Biochemist: Which surface does this minibinder cover on its target, a bacterial HTH asnC-type domain-containing protein?

Target: MIKLDHRDIEILRVLAREGRVSKAVLAEKINLSATPAWERLKKLEKHGLVTRYCAEFNLRKLGPHVTLFVAAELTDHTAASFQRFERALERHDEVVGCWALGGGFDYLLHIITRDIEAYQTLIDTMLDARIGIARYFTYIVTKQVKGPSAPPFALLAGQSD

Starting binder: SRISPRRRRAVAELFQQAVEAAARHPDSPEAESLYRQAITFFRKNGLEEQAREAERAYARSRQ

Predicted complex (target, then binder):
């Protein structure tokens, strides 16, 4: 387990907010000279704590969309049934996330479609494919109140700053 | 495009759910988009009472 100090935590926060930054910008934001700041970042990357840099997108620039979450319960709770369901999700680009859950439902799906009609087509297609859904509930996002946020790096590293 | 009566009912129910939830967040672009989609769908499919209700909710949300 890597030990992180306050400066390492600030590096992670800068990256989470701003993405890849120059040596000079990083050093300024964490209050170090460029060489020590860069060496710290290189260690975080080499350790694998920082894996890659990705863009964030404003999807409204591509036209309208809706975001939905679906809680799904399968008919059968066997390994074969879970594998069949999970493989089937690969066919649908609209499903941008899926988590297996503990509790009353088996999966939570994160779905983006152009509109509600497109969502209905998607869910009907999945039901017709008989991938084992016994019941499901649809939750339409009406406002994104928070996020995406940086992970709580200080908390996870054992610091309460 | 053509829509079956069963699919029309399912979509109408989702839009009714969306309009009711959107009233809680009238300023959001998501809510505005959902209102517009619902009104268009209801009118296109002859659901005039639901269209009028959605229009009144949208008007109230802009006050």
């Amino acid at each position: 387990m890597i030990k992180l100090d306050h400066r390492d935590i600030e590096i992670l926060r800068v990256l989470a907010r701003e993405g890849r930054v120059s040596k000079a910008v990083l050093a300024e934001k964490i209050n170090l000279s460029a060489t020590p700041a860069w060496e710290r970042l290189k260690k975080l990357e080499k350790h694998g704590l920082v894996t890659r840099y990705c863009a964030e997108f404003n999807l409204r620039k591509l036209g309208p969309h809706v975001t939905l979450f679906v809680a799904a319960e399968l008919t059968d709770h066997t390994a074969a049934s879970f594998q069949r369901f999970e493989r089937a999700l690969e066919r649908h680009d609209e499903v941008v996330g899926c988590w297996a859950l503990g509790g009353g439902f088996d999966y939570l799906l994160h779905i983006i479609t152009r509109d509600i009609e497109a969502y209905q087509t998607l869910i009907d297609t999945m039901l017709d494919a008989r991938i084992g859904i016994a019941r499901y509930f649809t939750y339409i996002v009406t406002k994104q109140v928070k996020g995406p946020s940086a992970p709580p790096f200080a908390l996870l590293a054992g610091q309460s700053d | 495009s053509r829509i079956s009566p069963r699919r029309r009912r399912a979509v109408a129910e989702l839009f009714q759910q969306a309009v009711e939830a959107a009233a809680r967040h009238p300023d959001s672009p998501e809510a505005e988009s959902l209102y517009r989609q619902a009104i268009t769908f209801f009118r296109k499919n002859g659901l005039e009472e639901q269209a009028r209700e959605a229009e009144r909710a949208y008007a109230r949300s802009r006050q």

Structural biologist: Two binder helices and their connecting loop cover the target's helix around Ile116 to Thr121, its strand and loop from Thr138 to Gln144, and nearby Arg60 and Val66. The structures are models, and all effects on binding are computed from them, not measured.

Biochemist: The binder's Phe41 rests against target Glu117. Is F41T likely to hurt the interaction?

Structural biologist: Yes, it is predicted to hurt. The mutant has no reliable placement, but threonine may be too short to cover the carbon stem of Glu117.

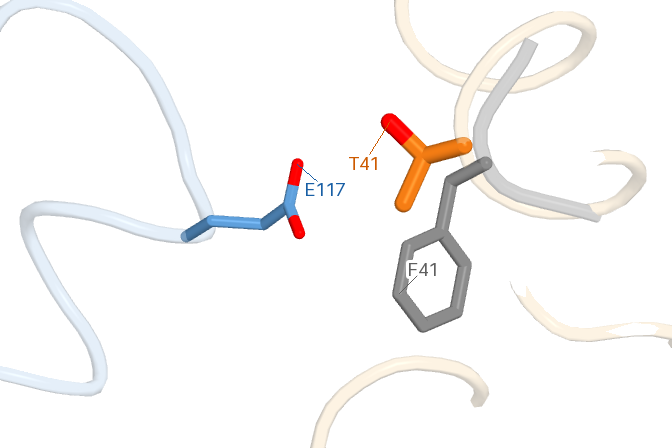
F41T on the earlier design's pose, with the old side chain gray, the new one orange and target Glu117 blue. Here and below, any dashes link polar atoms that lie close in one sampled model; some don't hold up in repeat predictions, and the text doesn't count them.

Biochemist: Binder Ala21 only grazes target Thr142. Where does A21Y fall: stronger, weaker or unchanged?

Structural biologist: Weaker, by prediction. The binding geometry is uncertain, though a large ring probably lacks room there.

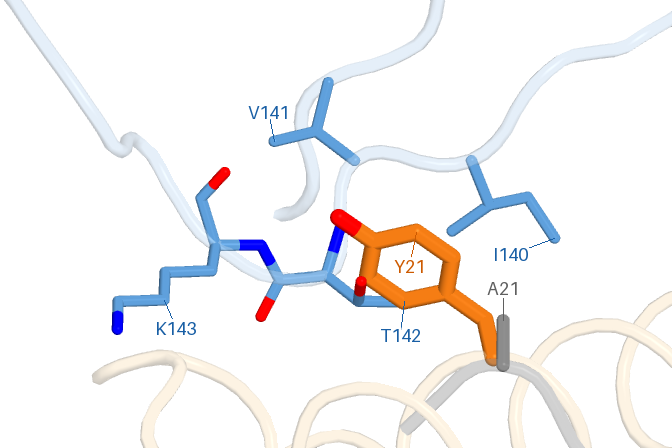
A21Y on the earlier pose, beside target Ile140 to Lys143.

Biochemist: Binder Leu14 nestles among target Ile116, Tyr119, Thr138 and Ile140. In the binder's loop, Ser28 hydrogen-bonds to the target's Thr142 backbone and touches Lys143. Does L14Y/S28D tighten or loosen the modelled complex?

Structural biologist: It loosens it, leaving no dependable pose. Tyrosine could crowd a greasy patch, or aspartate could forfeit the backbone bond.

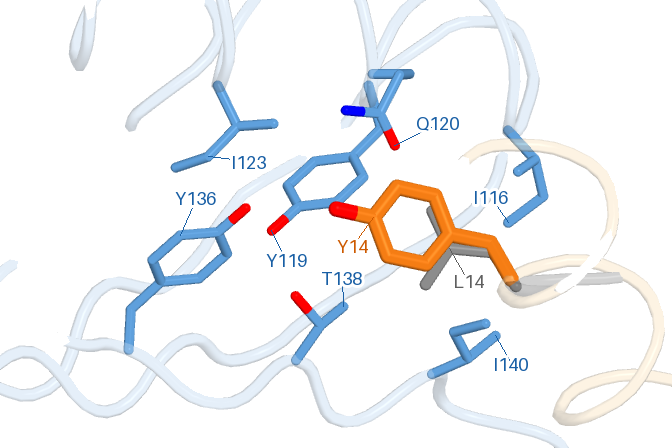
L14Y on the earlier pose, among target Ile116, Tyr119, Thr138 and Ile140.

Biochemist: Binder Arg7, in the first helix, hydrogen-bonds to target Thr121 and the Glu117 backbone. How would R7L/S28D, with that same loop mutation, change the interaction?

Structural biologist: It is expected to weaken it, and the model cannot place the binder securely. Leucine cannot make arginine's hydrogen bonds, but either mutation could be responsible.

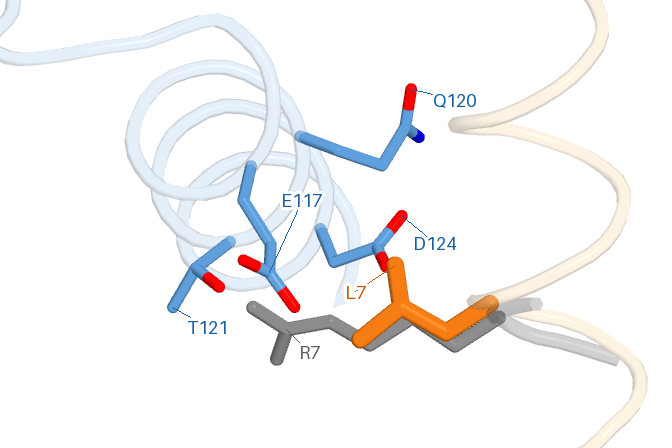
R7L near target Glu117, Gln120, Thr121 and Asp124.

Biochemist: Does L14H alone, facing the target's Ile116 and Ile140, favor or disfavor binding?

Structural biologist: The prediction disfavors it, with no clear docking arrangement. A polar ring is probably a poor substitute for leucine against those hydrophobic side chains.

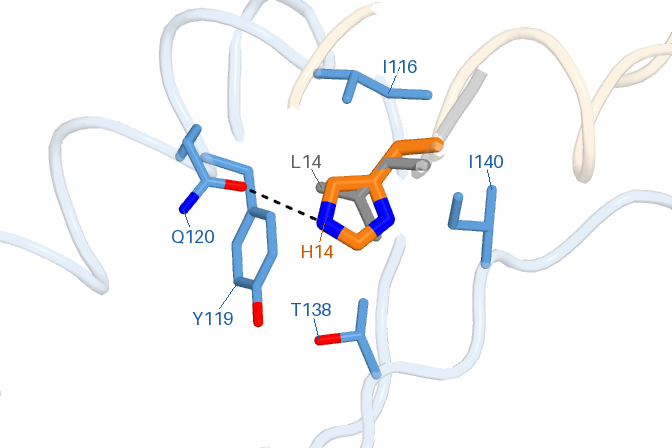
L14H among target Ile116, Tyr119, Thr138 and Ile140.

Biochemist: Next door, binder Phe15 leans on target Ile116. Would F15D do harm?

Structural biologist: No, predicted binding stays about the same, so the starting design stands. Aspartate still touches Ile116. Binder Ile3 and Val11 gain contacts with the target helix, perhaps offsetting those lost by Leu14, Gln17 and Phe41.

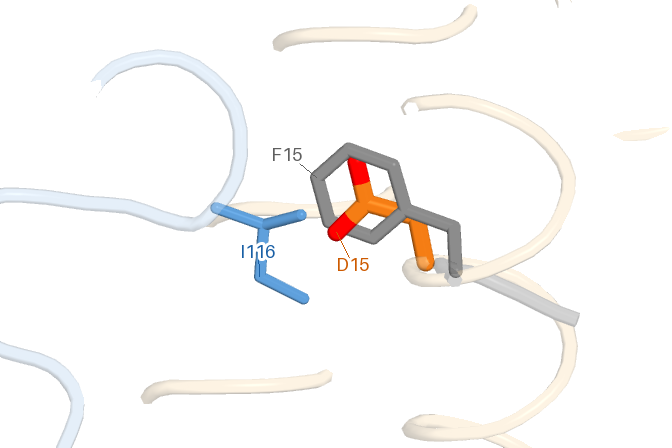
F15D beside target Ile116.

Biochemist: And F15Y, at that same Ile116 contact: stronger, weaker or no change?

Structural biologist: Stronger in the model, and it becomes the best design so far. Tyrosine keeps the Ile116 contact and both touches and hydrogen-bonds to target Glu117, while binder Arg7 gains contact with target Gln120. The added hydroxyl likely helps by reaching a polar partner beside the hydrophobic patch.

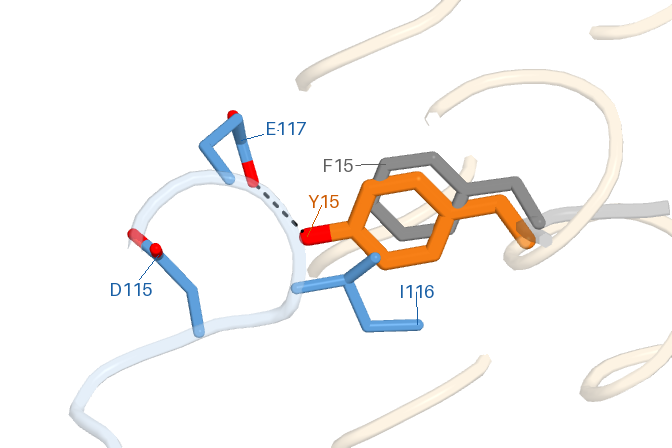
F15Y beside target Asp115, Ile116 and Glu117.

Biochemist: Binder Val11 lies against target Glu117 and Gln120. Does V11I tighten or loosen the complex?

Structural biologist: Neither, the model suggests, so valine stays. Isoleucine meets the same partners. Binder Arg7 regains a bond to the Glu117 backbone, but it and Ala10 lose contact with Gln120, possibly an even trade.

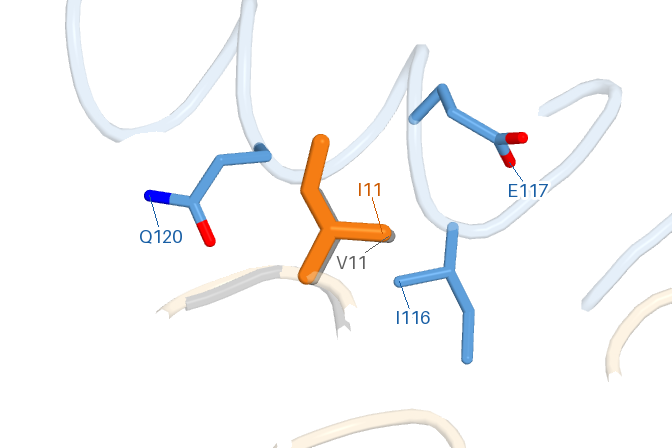
V11I near target Ile116, Glu117 and Gln120.

Biochemist: How would A21S/F41R affect things, with binder Ala21 skimming target Thr142 and Phe41 covering target Glu117?

Structural biologist: It would greatly weaken predicted binding, and no trustworthy pose emerges. Arginine near glutamate sounds attractive, but charge may not replace a ring's flat surface. The serine could also contribute to the loss.

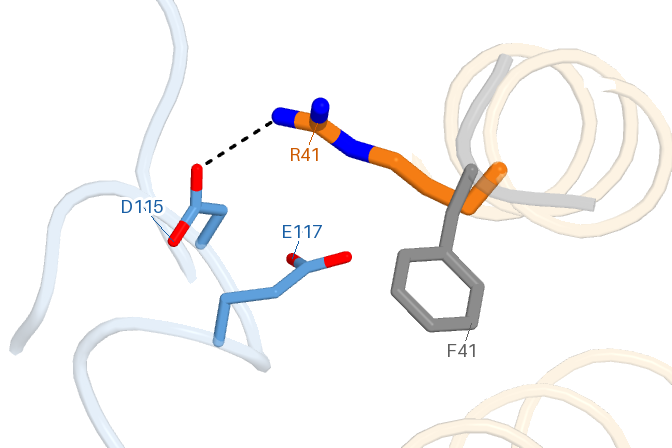
F41R near target Asp115 and Glu117.

Biochemist: The binder's loop residue His25 touches target Lys143. Does A21G/H25F, which also trims the alanine near Thr142, favor or disfavor binding?

Structural biologist: The prediction favors it, and both mutations carry forward. Gly21 still only grazes Thr142 and Phe25 still meets Lys143, so the contacts don't explain the gain.

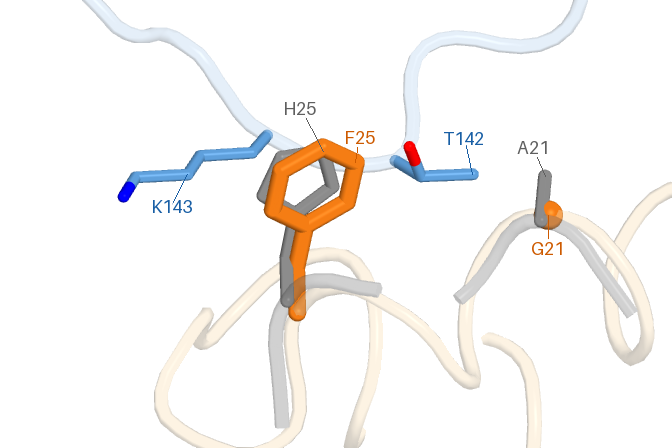
A21G/H25F beside target Thr142 and Lys143.

Biochemist: In the binder's second helix, Ser33 brushes target Arg60, Pro64 and His65, and Phe41 covers Glu117. Is S33P/F41V likely to hurt?

Structural biologist: Yes, according to the model. Pro33 brushes only Pro64, and Val41 hardly reaches Glu117. Despite new contacts elsewhere, hydrogen bonds from binder Arg7 to target Thr121 and binder Ala31 to target Thr142 disappear. Proline may distort the helix, and valine may be too small.

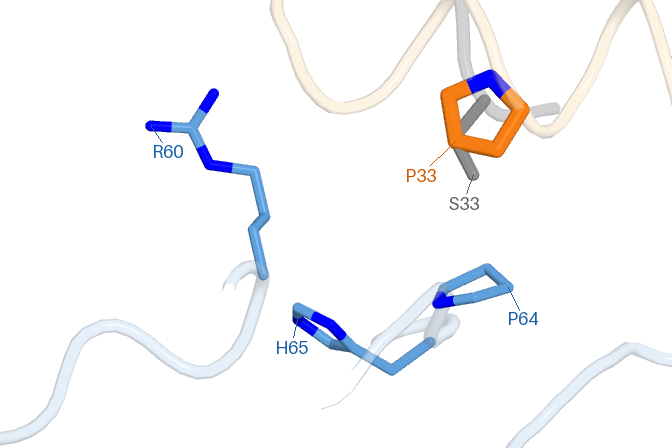
S33P near target Arg60, Pro64 and His65.

Biochemist: How would you class F25H, restoring histidine where Phe25 meets target Lys143: stronger, weaker or unchanged?

Structural biologist: Essentially unchanged in the prediction, so Phe25 stays. Histidine makes the same contact. That points to Gly21 as the likelier source of the earlier gain.

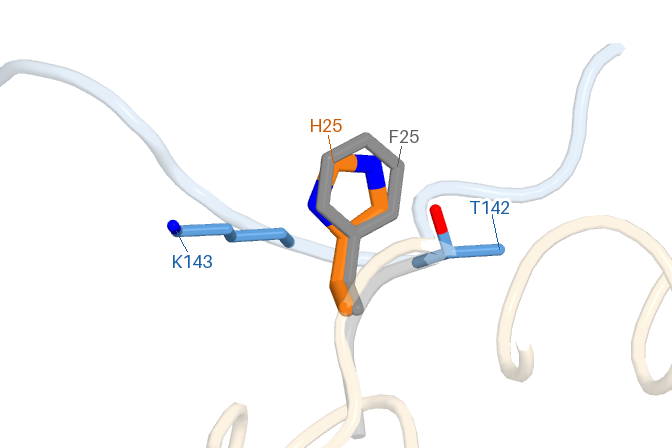
F25H beside target Thr142 and Lys143.

Biochemist: Binder Ala31 shares a backbone-to-backbone hydrogen bond with target Thr142. Does A31G/F41L, which also replaces the ring over Glu117, tighten or loosen the complex?

Structural biologist: It loosens the modelled complex greatly. Leu41 still touches Glu117, but Gly31 loses the bond. Binder Gln17 also loses its bond to the target's Thr138 backbone, and binder Leu34 leaves target Val66. Glycine may make the helix too flexible, though its effect isn't separated from leucine's.

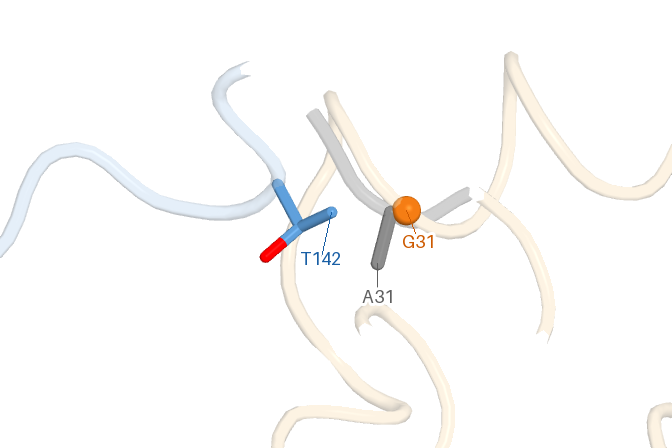
A31G beside target Thr142.

Biochemist: Binder Glu30 forms a salt bridge with target Arg60, touches Thr142 and Lys143, and bonds to the Gln144 backbone. With Leu14 in its hydrophobic patch, what would L14F/E30Y do?

Structural biologist: It would sharply weaken computed binding, leaving the pose unresolved. Phenylalanine may overfill the leucine's site, while tyrosine removes the charge facing Arg60. Either could matter.

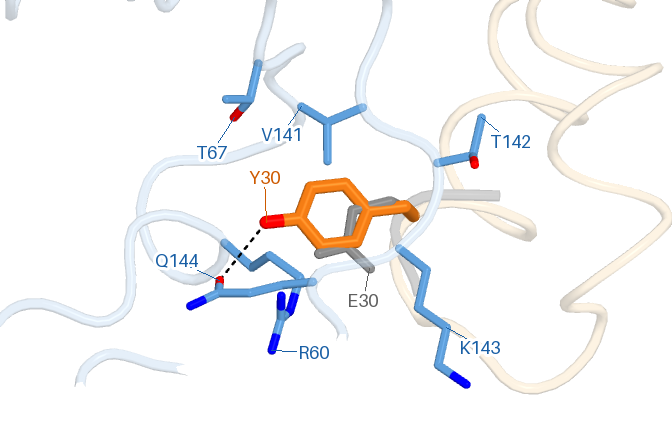
E30Y near target Arg60, Thr142, Lys143 and Gln144.

Biochemist: Binder Val11 now touches target Ile116, Glu117 and Gln120, while Asn45, in the binder's second helix, has no lasting target contact. Is V11I/N45E favorable or unfavorable?

Structural biologist: Favorable, by prediction, making it the best design so far. Ile11 touches Glu117 and Gln120, and Glu45 finds no steady partner, so the contacts offer no explanation. Since V11I alone is neutral in an earlier design, Glu45 may help, perhaps through charge or helix stability.

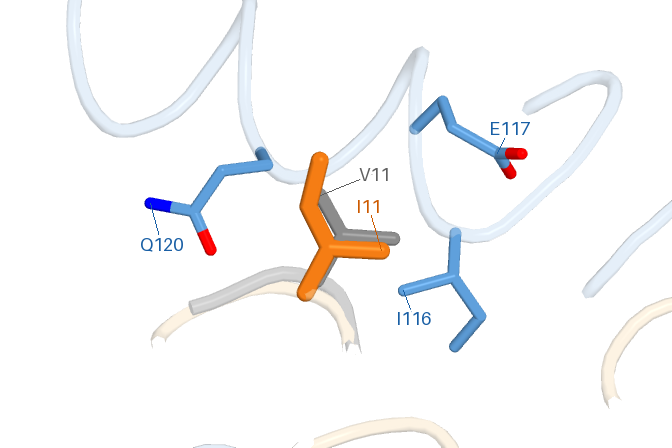
V11I beside target Ile116, Glu117 and Gln120.

Biochemist: Binder Tyr15 hydrogen-bonds to target Glu117, and binder Glu30 to the target's Gln144 backbone. Would Y15F/E30Q hurt?

Structural biologist: Yes, it is expected to. Phe15 keeps Ile116 and Gln30 keeps Thr142 and Lys143, but both hydrogen bonds go. New contacts, including a salt bridge from binder Lys44 to Glu117, apparently don't compensate. This fits the earlier benefit of tyrosine, though E30Q's share is unknown.

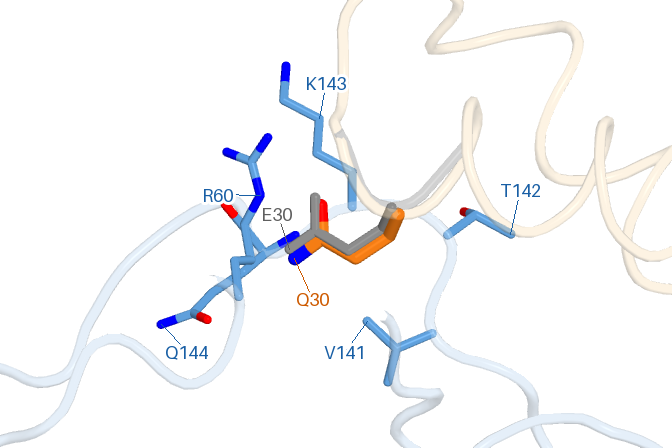
E30Q near target Arg60 and Val141 to Gln144.

Biochemist: Binder Ser28 bonds to the target's Thr142 backbone and touches Lys143. Is S28Q stronger, weaker or the same?

Structural biologist: Weaker, as modelled. Glutamine keeps the Lys143 contact but loses the bond, and binder Glu30 and Ala31 lose their bonds to the target backbone too. A short serine probably lets this whole segment sit close.

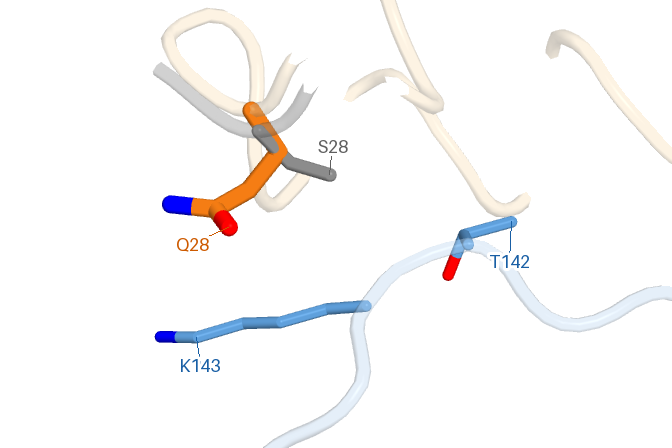
S28Q beside target Thr142 and Lys143.

Biochemist: Binder Ser33 now lightly touches target Pro64 and His65. Does S33T tighten or loosen the complex?

Structural biologist: It tightens the predicted complex and is kept. Threonine's own contacts stay slight, but binder Phe25 gains contact with target Thr142, and binder Gln37 bonds to the target's Arg114 backbone. The extra methyl may act indirectly, adjusting how the helix sits.

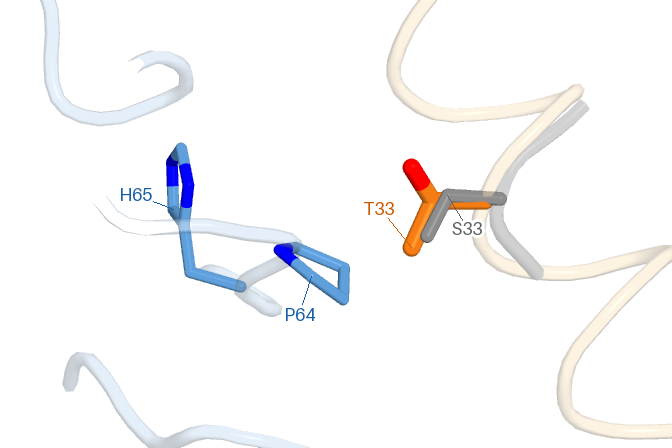
S33T near target Pro64 and His65.

Biochemist: With binder Phe25 against both Thr142 and Lys143 of the target, how would F25H change the interaction?

Structural biologist: Little change is predicted, and Phe25 remains. Histidine keeps only Lys143, suggesting that the ring's Thr142 contact adds little.

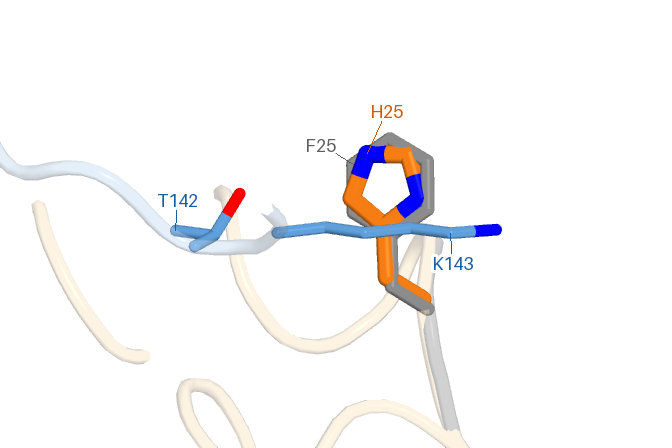
F25H near target Thr142 and Lys143.

Biochemist: Which design comes out best overall?

Structural biologist: The one carrying V11I/F15Y/A21G/H25F/S33T/N45E. It is predicted to bind far better than the start, with a confidently modelled interface.

Final binder: SRISPRRRRAIAELYQQAVEGAARFPDSPEAETLYRQAITFFRKEGLEEQAREAERAYARSRQ

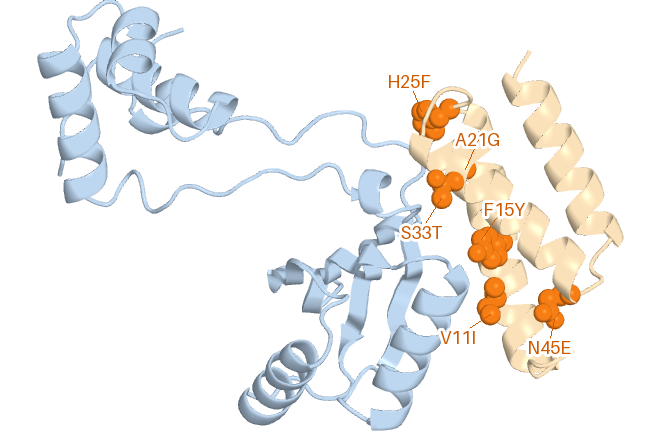
The final complex, with the target pale blue, the binder pale orange and side chains that differ from the start as orange spheres.

Biochemist: So what does this target want from a binder?

Structural biologist: The predictions favor a hydrophobic center bordered by hydrogen bonds. Binder Leu14 fits among target Ile116, Tyr119, Thr138 and Ile140, with binder Ala18 and Leu34 also covering Ile140. Along the target helix, they favor tyrosine at binder position 15 to bond with Glu117 and phenylalanine at 41 to lie against it, with Arg7 retained to reach Thr121.

At the target's Thr142 to Gln144 loop, they favor close backbone hydrogen bonding from binder Ser28, Glu30 and Ala31. Threonine at 33 helps, as probably do glycine at 21 and glutamate at 45, while 25 accepts phenylalanine or histidine and 11 accepts valine or isoleucine.

They argue against histidine at 14, a bulky ring at 21, a longer side chain at 28 and a small one at 41. Other rings at 14, other replacements at 7, 30 and 41, glycine at 31 and proline at 33 also look unfavorable, though that evidence comes only from paired mutations.